Researcher: The target is the SWIRM domain of Laf1 from Schizosaccharomyces pombe: LRSEWKGPPLDLSNDENRHLLHPAELQLAATLRLPCLVYLDNKRRIFAEWHNRRTQGLSFRKTDAQRASRVDVNKASRLWKAFHDEGFFDD

The starting binder is a nanobody: EVQLVESGGGLVQPGGSLTLSCAASGFEFRYFDMAWYRQAPGKKRELVAYILLPDFRLYMKSVKGRFTISRDNAKNSVYLQMNSLRAEDTAVYYCAARALLGSLKYWGQGTLVTVSS

Modelled complex:
Amino acid sequence: LRSEWKGPPLDLSNDENRHLLHPAELQLAATLRLPCLVYLDNKRRIFAEWHNRRTQGLSFRKTDAQRASRVDVNKASRLWKAFHDEGFFDD
Amino acid sequence: EVQLVESGGGLVQPGGSLTLSCAASGFEFRYFDMAWYRQAPGKKRELVAYILLPDFRLYMKSVKGRFTISRDNAKNSVYLQMNSLRAEDTAVYYCAARALLGSLKYWGQGTLVTVSS
């Protein structure tokens, strides 16, 4: 049995919205197999939830990002990690 | 080579309005999320407003409804319209540019806003 069933990155070269993504974001979206608009929607959702919790004095954790997202838990976790590690959620 | 140049600061009375501008150069502006921060004397720098691509906007609680962030990619510029100004809004306002994998990579030098009678 194969140990995993990950396919190759999604080919986004003809995505109508690719110009809205920084090249590093485009690479992330392709790796997670997200169309550009789906990537942007989930970025918006995660940032909106971060902002909402920050204004309430609450911490922002991986599980908060997962609940705000409209993609599966693994993709949501990887989006959160990418943004967290780049300091997007720092004050 | 990279520059963010703020302008539009000044002295204004409480209840007045100002428009801050930030002109960007030296990087591919259209790929960056943009923000305004401010720092009052003796206080930590704080996020005021954020505009995520393509046009999603976030505001700190105390300015929501009074301030509006906007951007113009053709002019490589981001703006902060500040209405109903209060003495508490007195601060140096900074423009910042942000990309994934670089956090907040670029900062302007700031423009002073003083709200005083």

Where do they meet?

Modeller: On a mostly helical surface. The nanobody's CDR1 loop lies against target Leu21 to Pro23 and reaches Lys43. CDR2 covers target Arg44, Phe47, Ala48 and His51, while CDR3 sits between the target stretches around His22 and Glu86. Numbering is sequential along each chain, with no antibody scheme. Structures and binding outcomes alike are computed, not measured.

Researcher: What does Leu58→Asn do in CDR2?

Modeller: It is predicted to be neutral. Leucine rests against target Phe47 and His51, whereas asparagine hydrogen-bonds to His51. Binder Tyr50 gains a hydrogen bond and Tyr59 loses one, so the changes may cancel. The starting design remains the current lead.

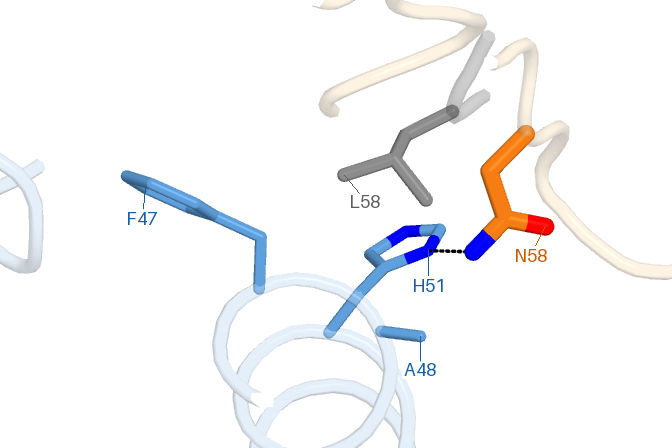
Leu58→Asn, with the old side chain gray, the new one orange, and target Phe47, Ala48 and His51 blue. Dashes in these pictures mark polar contacts in a single prediction; the discussion ignores those that don't recur across predictions.

Researcher: And Tyr31→Phe in CDR1?

Modeller: Computed binding holds steady, and tyrosine stays. Either ring lies against target Leu21, His22 and Pro23, suggesting that the hydroxyl adds little.

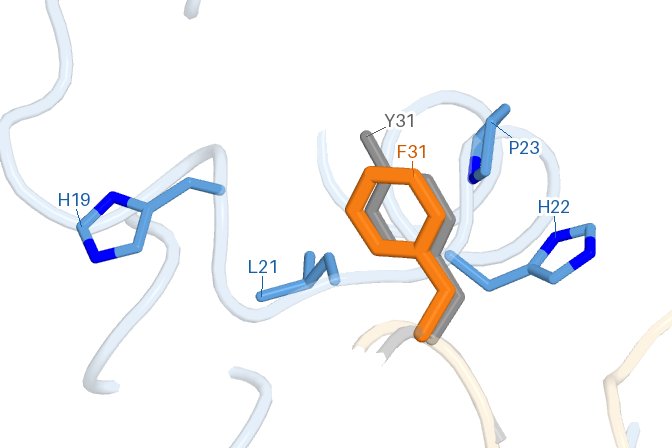
Tyr31→Phe beside target His19, Leu21, His22 and Pro23.

Researcher: What about Arg98→Lys in CDR3?

Modeller: It is predicted to be tolerated, with no advantage, and is not adopted. Lysine preserves the positive charge, the packing against target Phe88 and the hydrogen bond to the Gly87 backbone. It adds a bond to the target's Phe88 backbone, while binder Arg30 loses its bond to target His19.

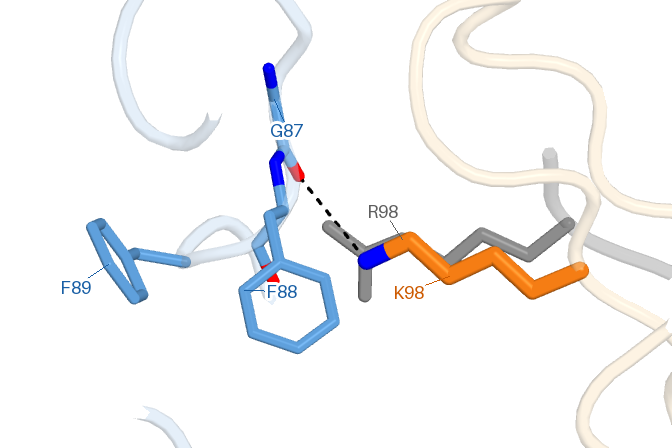
Arg98→Lys with target Gly87, Phe88 and Phe89.

Researcher: How does Phe56→Met in CDR2 fare?

Modeller: This variant is inferior by the score. Phenylalanine lies against target Arg44 and Ala48, where a flexible chain may replace a flat ring poorly. The variant cannot be placed reliably on the target, so its contacts are unknown.

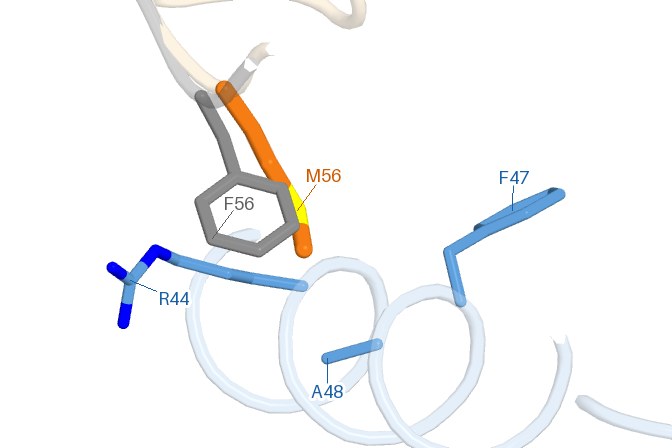
Phe56→Met near target Arg44, Phe47 and Ala48.

Researcher: What happens with Leu100→Ala in CDR3?

Modeller: Computed binding goes up, and this becomes the current lead. Leucine touches target Glu25, Phe83, Glu86 and Phe88. Alanine meets target His22 and Glu25, and its backbone hydrogen-bonds to Lys43. Binder Leu101 also picks up target Glu25, and binder Leu58 reaches target Ala48. The smaller side chain may let the nanobody settle differently, outweighing some hydrogen bonds lost elsewhere.

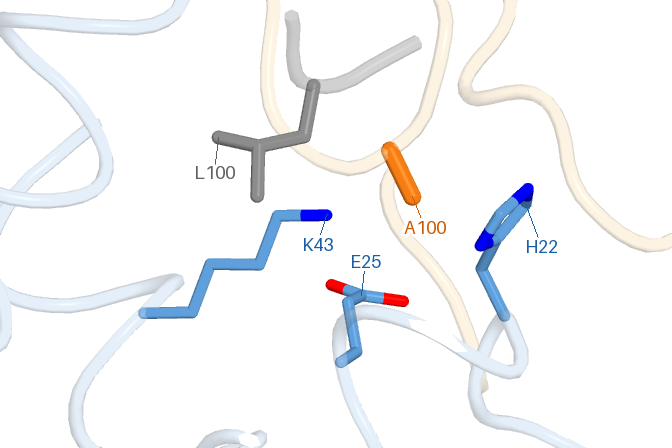
Leu100→Ala with target His22, Glu25 and Lys43, the old binder overlaid on the new pose.

Researcher: From there, what does Phe56→Arg do?

Modeller: It is predicted to be severely damaging. No dependable pose emerges, but replacing the ring beside target Arg44 with a positive side chain could both cost packing and introduce repulsion.

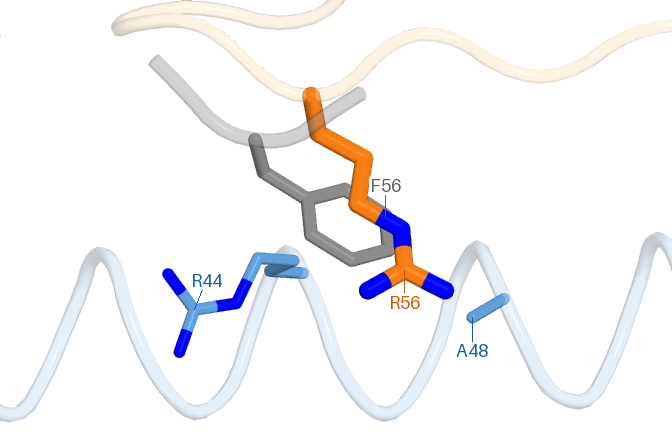
Phe56→Arg beside target Arg44 and Ala48.

Researcher: And Pro54→Asp, also in CDR2?

Modeller: Computed binding goes down. Aspartate keeps proline's contacts with target Leu20 and Leu40 and adds a salt bridge to Arg44. However, binder Tyr31 loses target Leu21, and binder Phe56 loses target Ala48. The bridge may not repay the cost of putting a charge against leucines and giving up proline's rigidity.

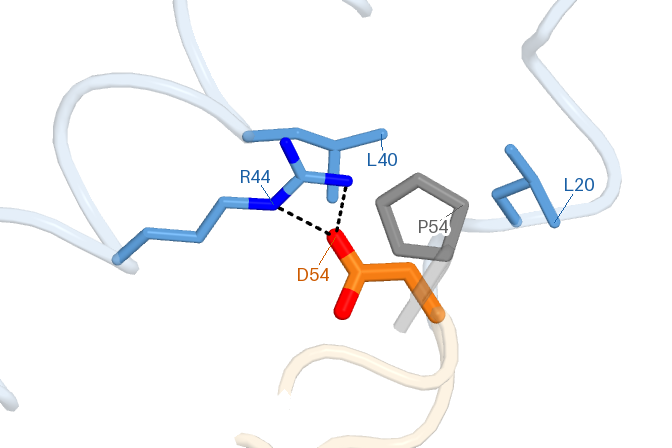
Pro54→Asp among target Leu20, Leu40 and Arg44.

Researcher: How does Arg98→Lys behave with Ala100 in place?

Modeller: Here it is predicted to be beneficial, and it joins the current lead. Both residues lie against target Phe88 and hydrogen-bond to its backbone, while only arginine forms a salt bridge with target Asp91. The contacts therefore do not explain the gain. Since the same edit is neutral in the starting design, its effect appears to depend on the surrounding loop.

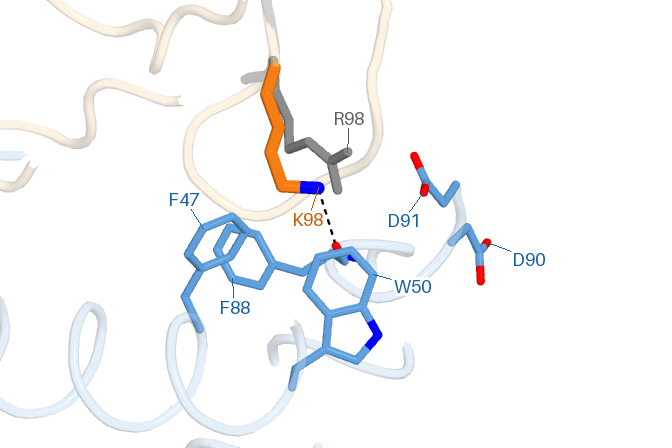
Arg98→Lys with target Phe88, Asp90 and Asp91.

Researcher: What about Asp33→Tyr in CDR1 together with Ser103→Gly in CDR3?

Modeller: The variant is far inferior by the score. Position 33 trades its salt bridge with target Lys43 for packing against Phe88. The backbone bond from position 103 shifts from target Gly87 to Glu86, and binder Ala100 loses its bond to target Lys43. Depriving that lysine of partners is a plausible cause, though the edits cannot be judged separately.

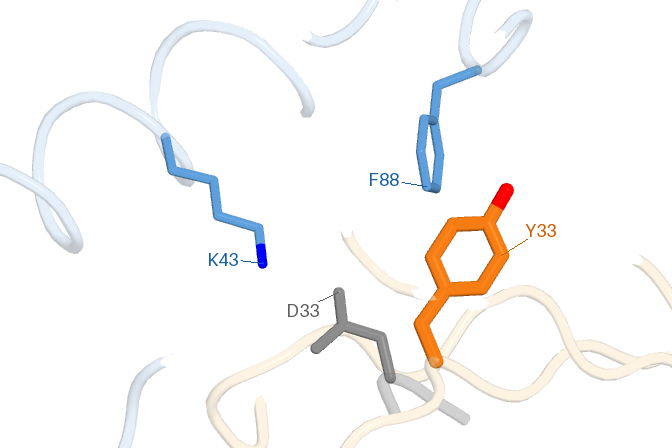
Asp33→Tyr near target Lys43 and Phe88.

Researcher: And Gly102→Asp in CDR3?

Modeller: It is predicted to be strongly deleterious. Glycine only grazes target Glu86, Gly87 and Phe88, and aspartate has scant contact with His22 and Glu86. Binder Lys98 switches its hydrogen bond from the target's Phe88 backbone to that of Glu86, and binder Ala100 leaves target His22. An acid near a glutamate, or the loss of glycine's flexibility, may displace the loop.

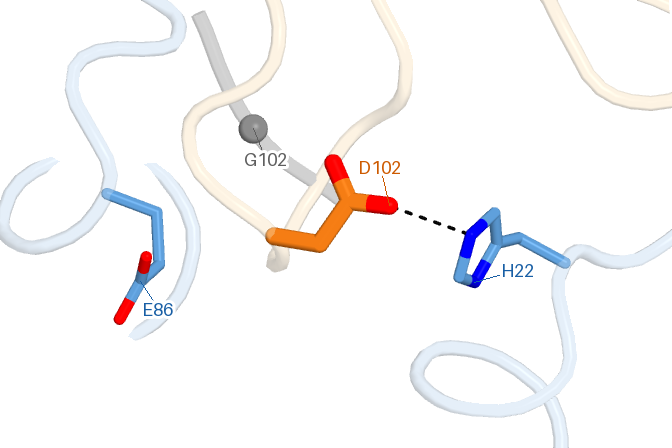
Gly102→Asp with target His22 and Glu86, the old binder overlaid on the new pose.

Researcher: What comes of pairing Arg30→Lys and Asp33→Trp in CDR1?

Modeller: Computed binding goes down sharply, and the pose is uncertain. In the current lead, Arg30 bonds to the target's His19 backbone and Asp33 pairs with target Lys43. Bulky, uncharged tryptophan cannot make that salt bridge. This again points to position 33, without isolating it.

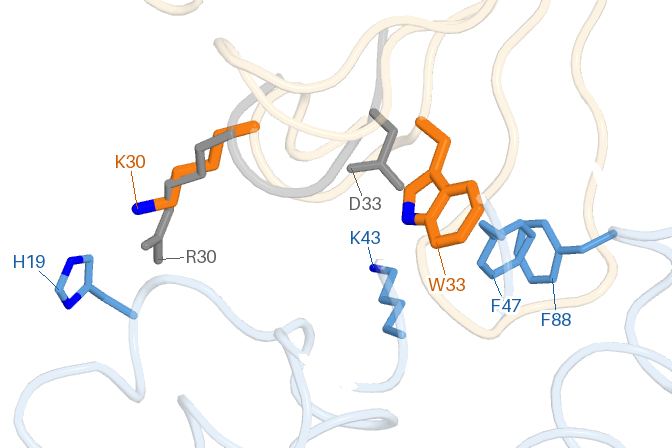
Arg30→Lys and Asp33→Trp with target His19, Lys43, Phe47 and Phe88.

Researcher: How about Leu52→Lys in CDR2?

Modeller: That edit is predicted to be highly damaging. Leucine sits against target Phe47, while the variant has no trustworthy pose. A positive charge probably suits this nonpolar contact poorly, especially with target Lys43 and Arg44 nearby.

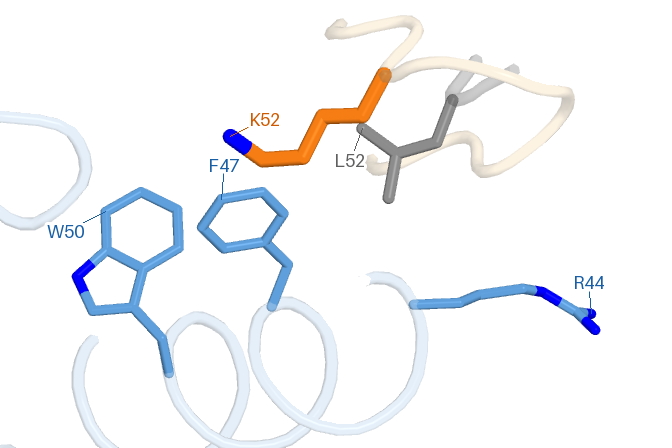
Leu52→Lys near target Arg44, Phe47 and Trp50.

Researcher: What does Leu58→Asn do in the current lead?

Modeller: This time it is inferior by the score. Leucine now covers target Phe47, Ala48 and His51, whereas asparagine merely brushes Ala48 and His51, without its earlier hydrogen bond. Binder Ala100 also loses target His22 and Lys43. There seems to be more packing to lose here, and less compensation.

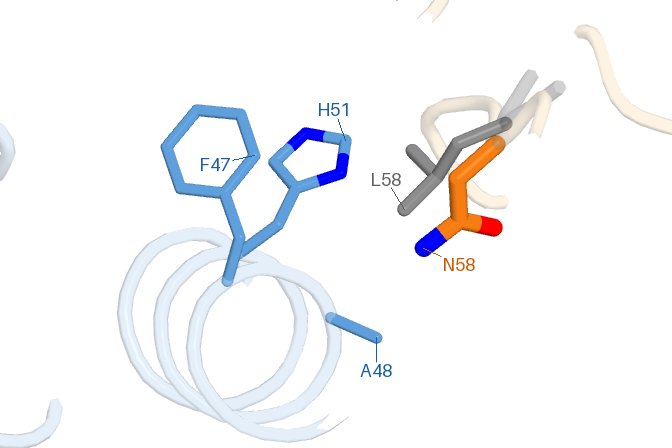
Leu58→Asn beside target Phe47, Ala48 and His51.

Researcher: And Phe56→Tyr in CDR2 with Ala99→Leu in CDR3?

Modeller: Together they are predicted to be advantageous, and both enter the current lead. Tyrosine keeps a ring against target Arg44 and Ala48. At position 99, alanine hardly reaches target Phe88, while the longer leucine rests against His22. Elsewhere, binder Lys98 gains a bond to the target's Asp90 backbone, and binder Ala100 trades target His22 and Glu25 for Phe83. Added nonpolar contact may help, but neither edit can take sole credit.

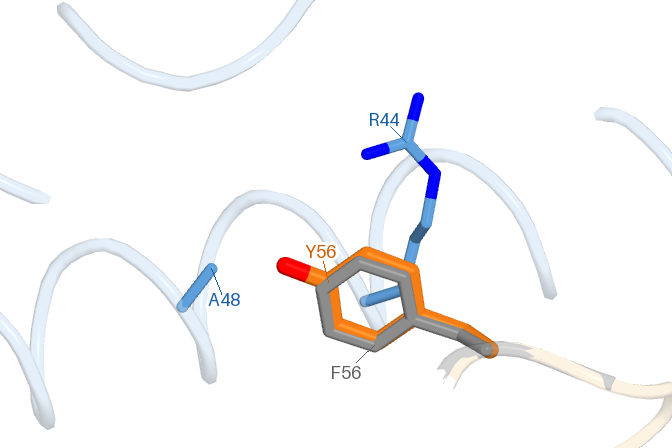
Phe56→Tyr with target Arg44 and Ala48.

Researcher: What follows from Leu58→His?

Modeller: Computed binding goes down steeply. Histidine retains contact with target His51 but gives up Phe47 and Ala48. As with asparagine, a more polar residue seems to cover this patch less completely than leucine.

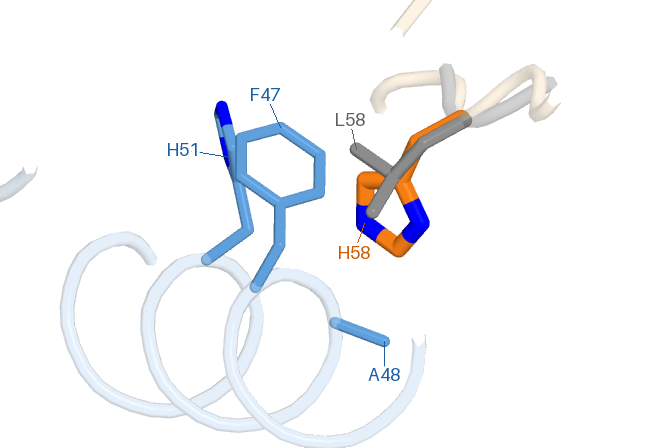
Leu58→His near target Phe47, Ala48 and His51.

Researcher: And Leu99→Asp?

Modeller: By the score, it is greatly inferior. Leucine lies against target His22, and the variant's placement is too uncertain to read. Aspartate offers less nonpolar surface and may be repelled by target Glu25 and Glu86, which border this loop.

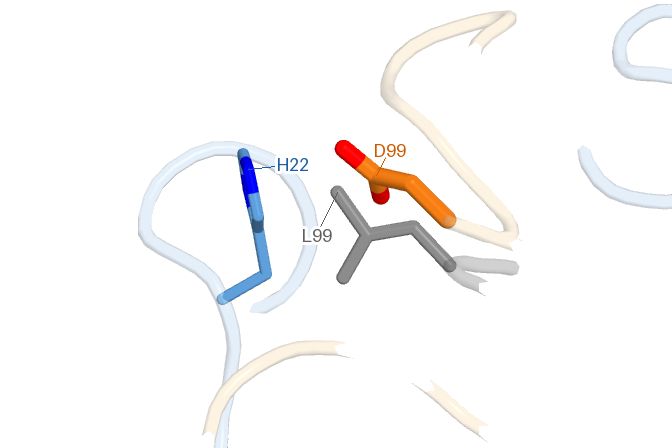
Leu99→Asp beside target His22.

Researcher: What does Leu52→Phe do?

Modeller: This variant is superior by the score and becomes the current lead. Leucine touches target Lys43, Arg44 and Phe47, and phenylalanine keeps Arg44 and Phe47. Binder Pro54 gains target Leu37 and the binder's framework Leu47 gains target His51, though binder Tyr56 loses target Ala48. A broad, uncharged ring may fit the neighbouring arginine and aromatic side chains better than leucine, without the charge that lysine brings.

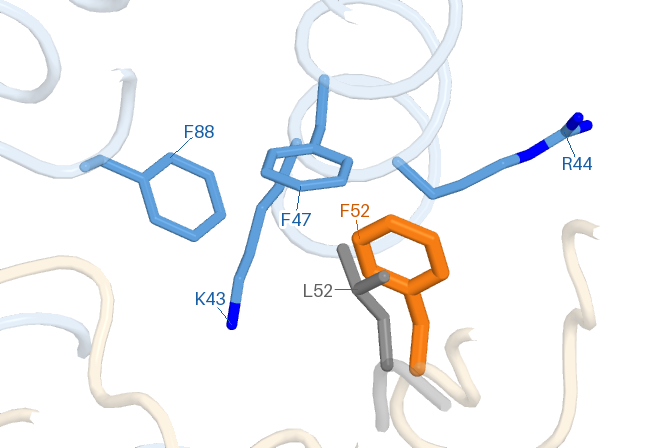
Leu52→Phe among target Lys43, Arg44, Phe47 and Phe88.

Researcher: Which design is best overall?

Modeller: The one carrying Leu52→Phe, Phe56→Tyr, Arg98→Lys, Ala99→Leu and Leu100→Ala. It is far superior to the start by the score, and its interface is predicted with confidence: EVQLVESGGGLVQPGGSLTLSCAASGFEFRYFDMAWYRQAPGKKRELVAYIFLPDYRLYMKSVKGRFTISRDNAKNSVYLQMNSLRAEDTAVYYCAAKLALGSLKYWGQGTLVTVSS

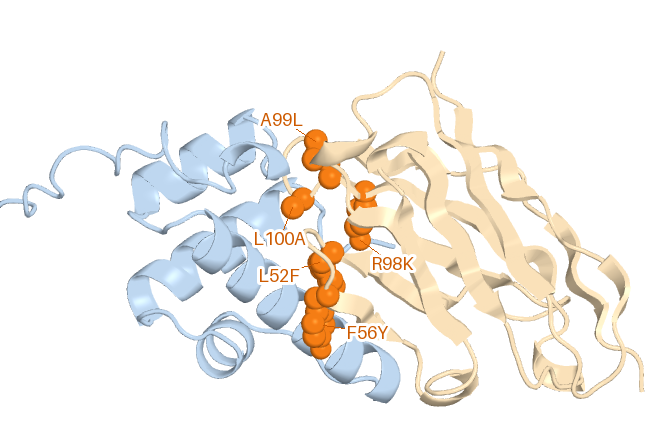
The whole final complex, with the target pale blue, the binder pale orange and side chains that differ from the start as orange spheres.

Researcher: So what does this target want from a binder?

Modeller: The predictions favor aromatic and nonpolar side chains over the target helix bearing Arg44, Phe47 and His51: rings at binder positions 52 and 56, and leucine at 58. In CDR1, either tyrosine or phenylalanine at 31 covers target Leu21 to Pro23. Binder Asp33 looks worth keeping opposite target Lys43, although that rests on paired edits.

In CDR3, they favor Lys98 bonding to the target backbone, Leu99 against target His22, and small residues at 100 and 102, flanking binder Leu101 as it packs around target Ala24 and Phe83.

They disfavor positive charge at binder positions 52 and 56, methionine at 56, aspartate at 54, 99 and 102, and, in the improved designs, polar replacements for Leu58.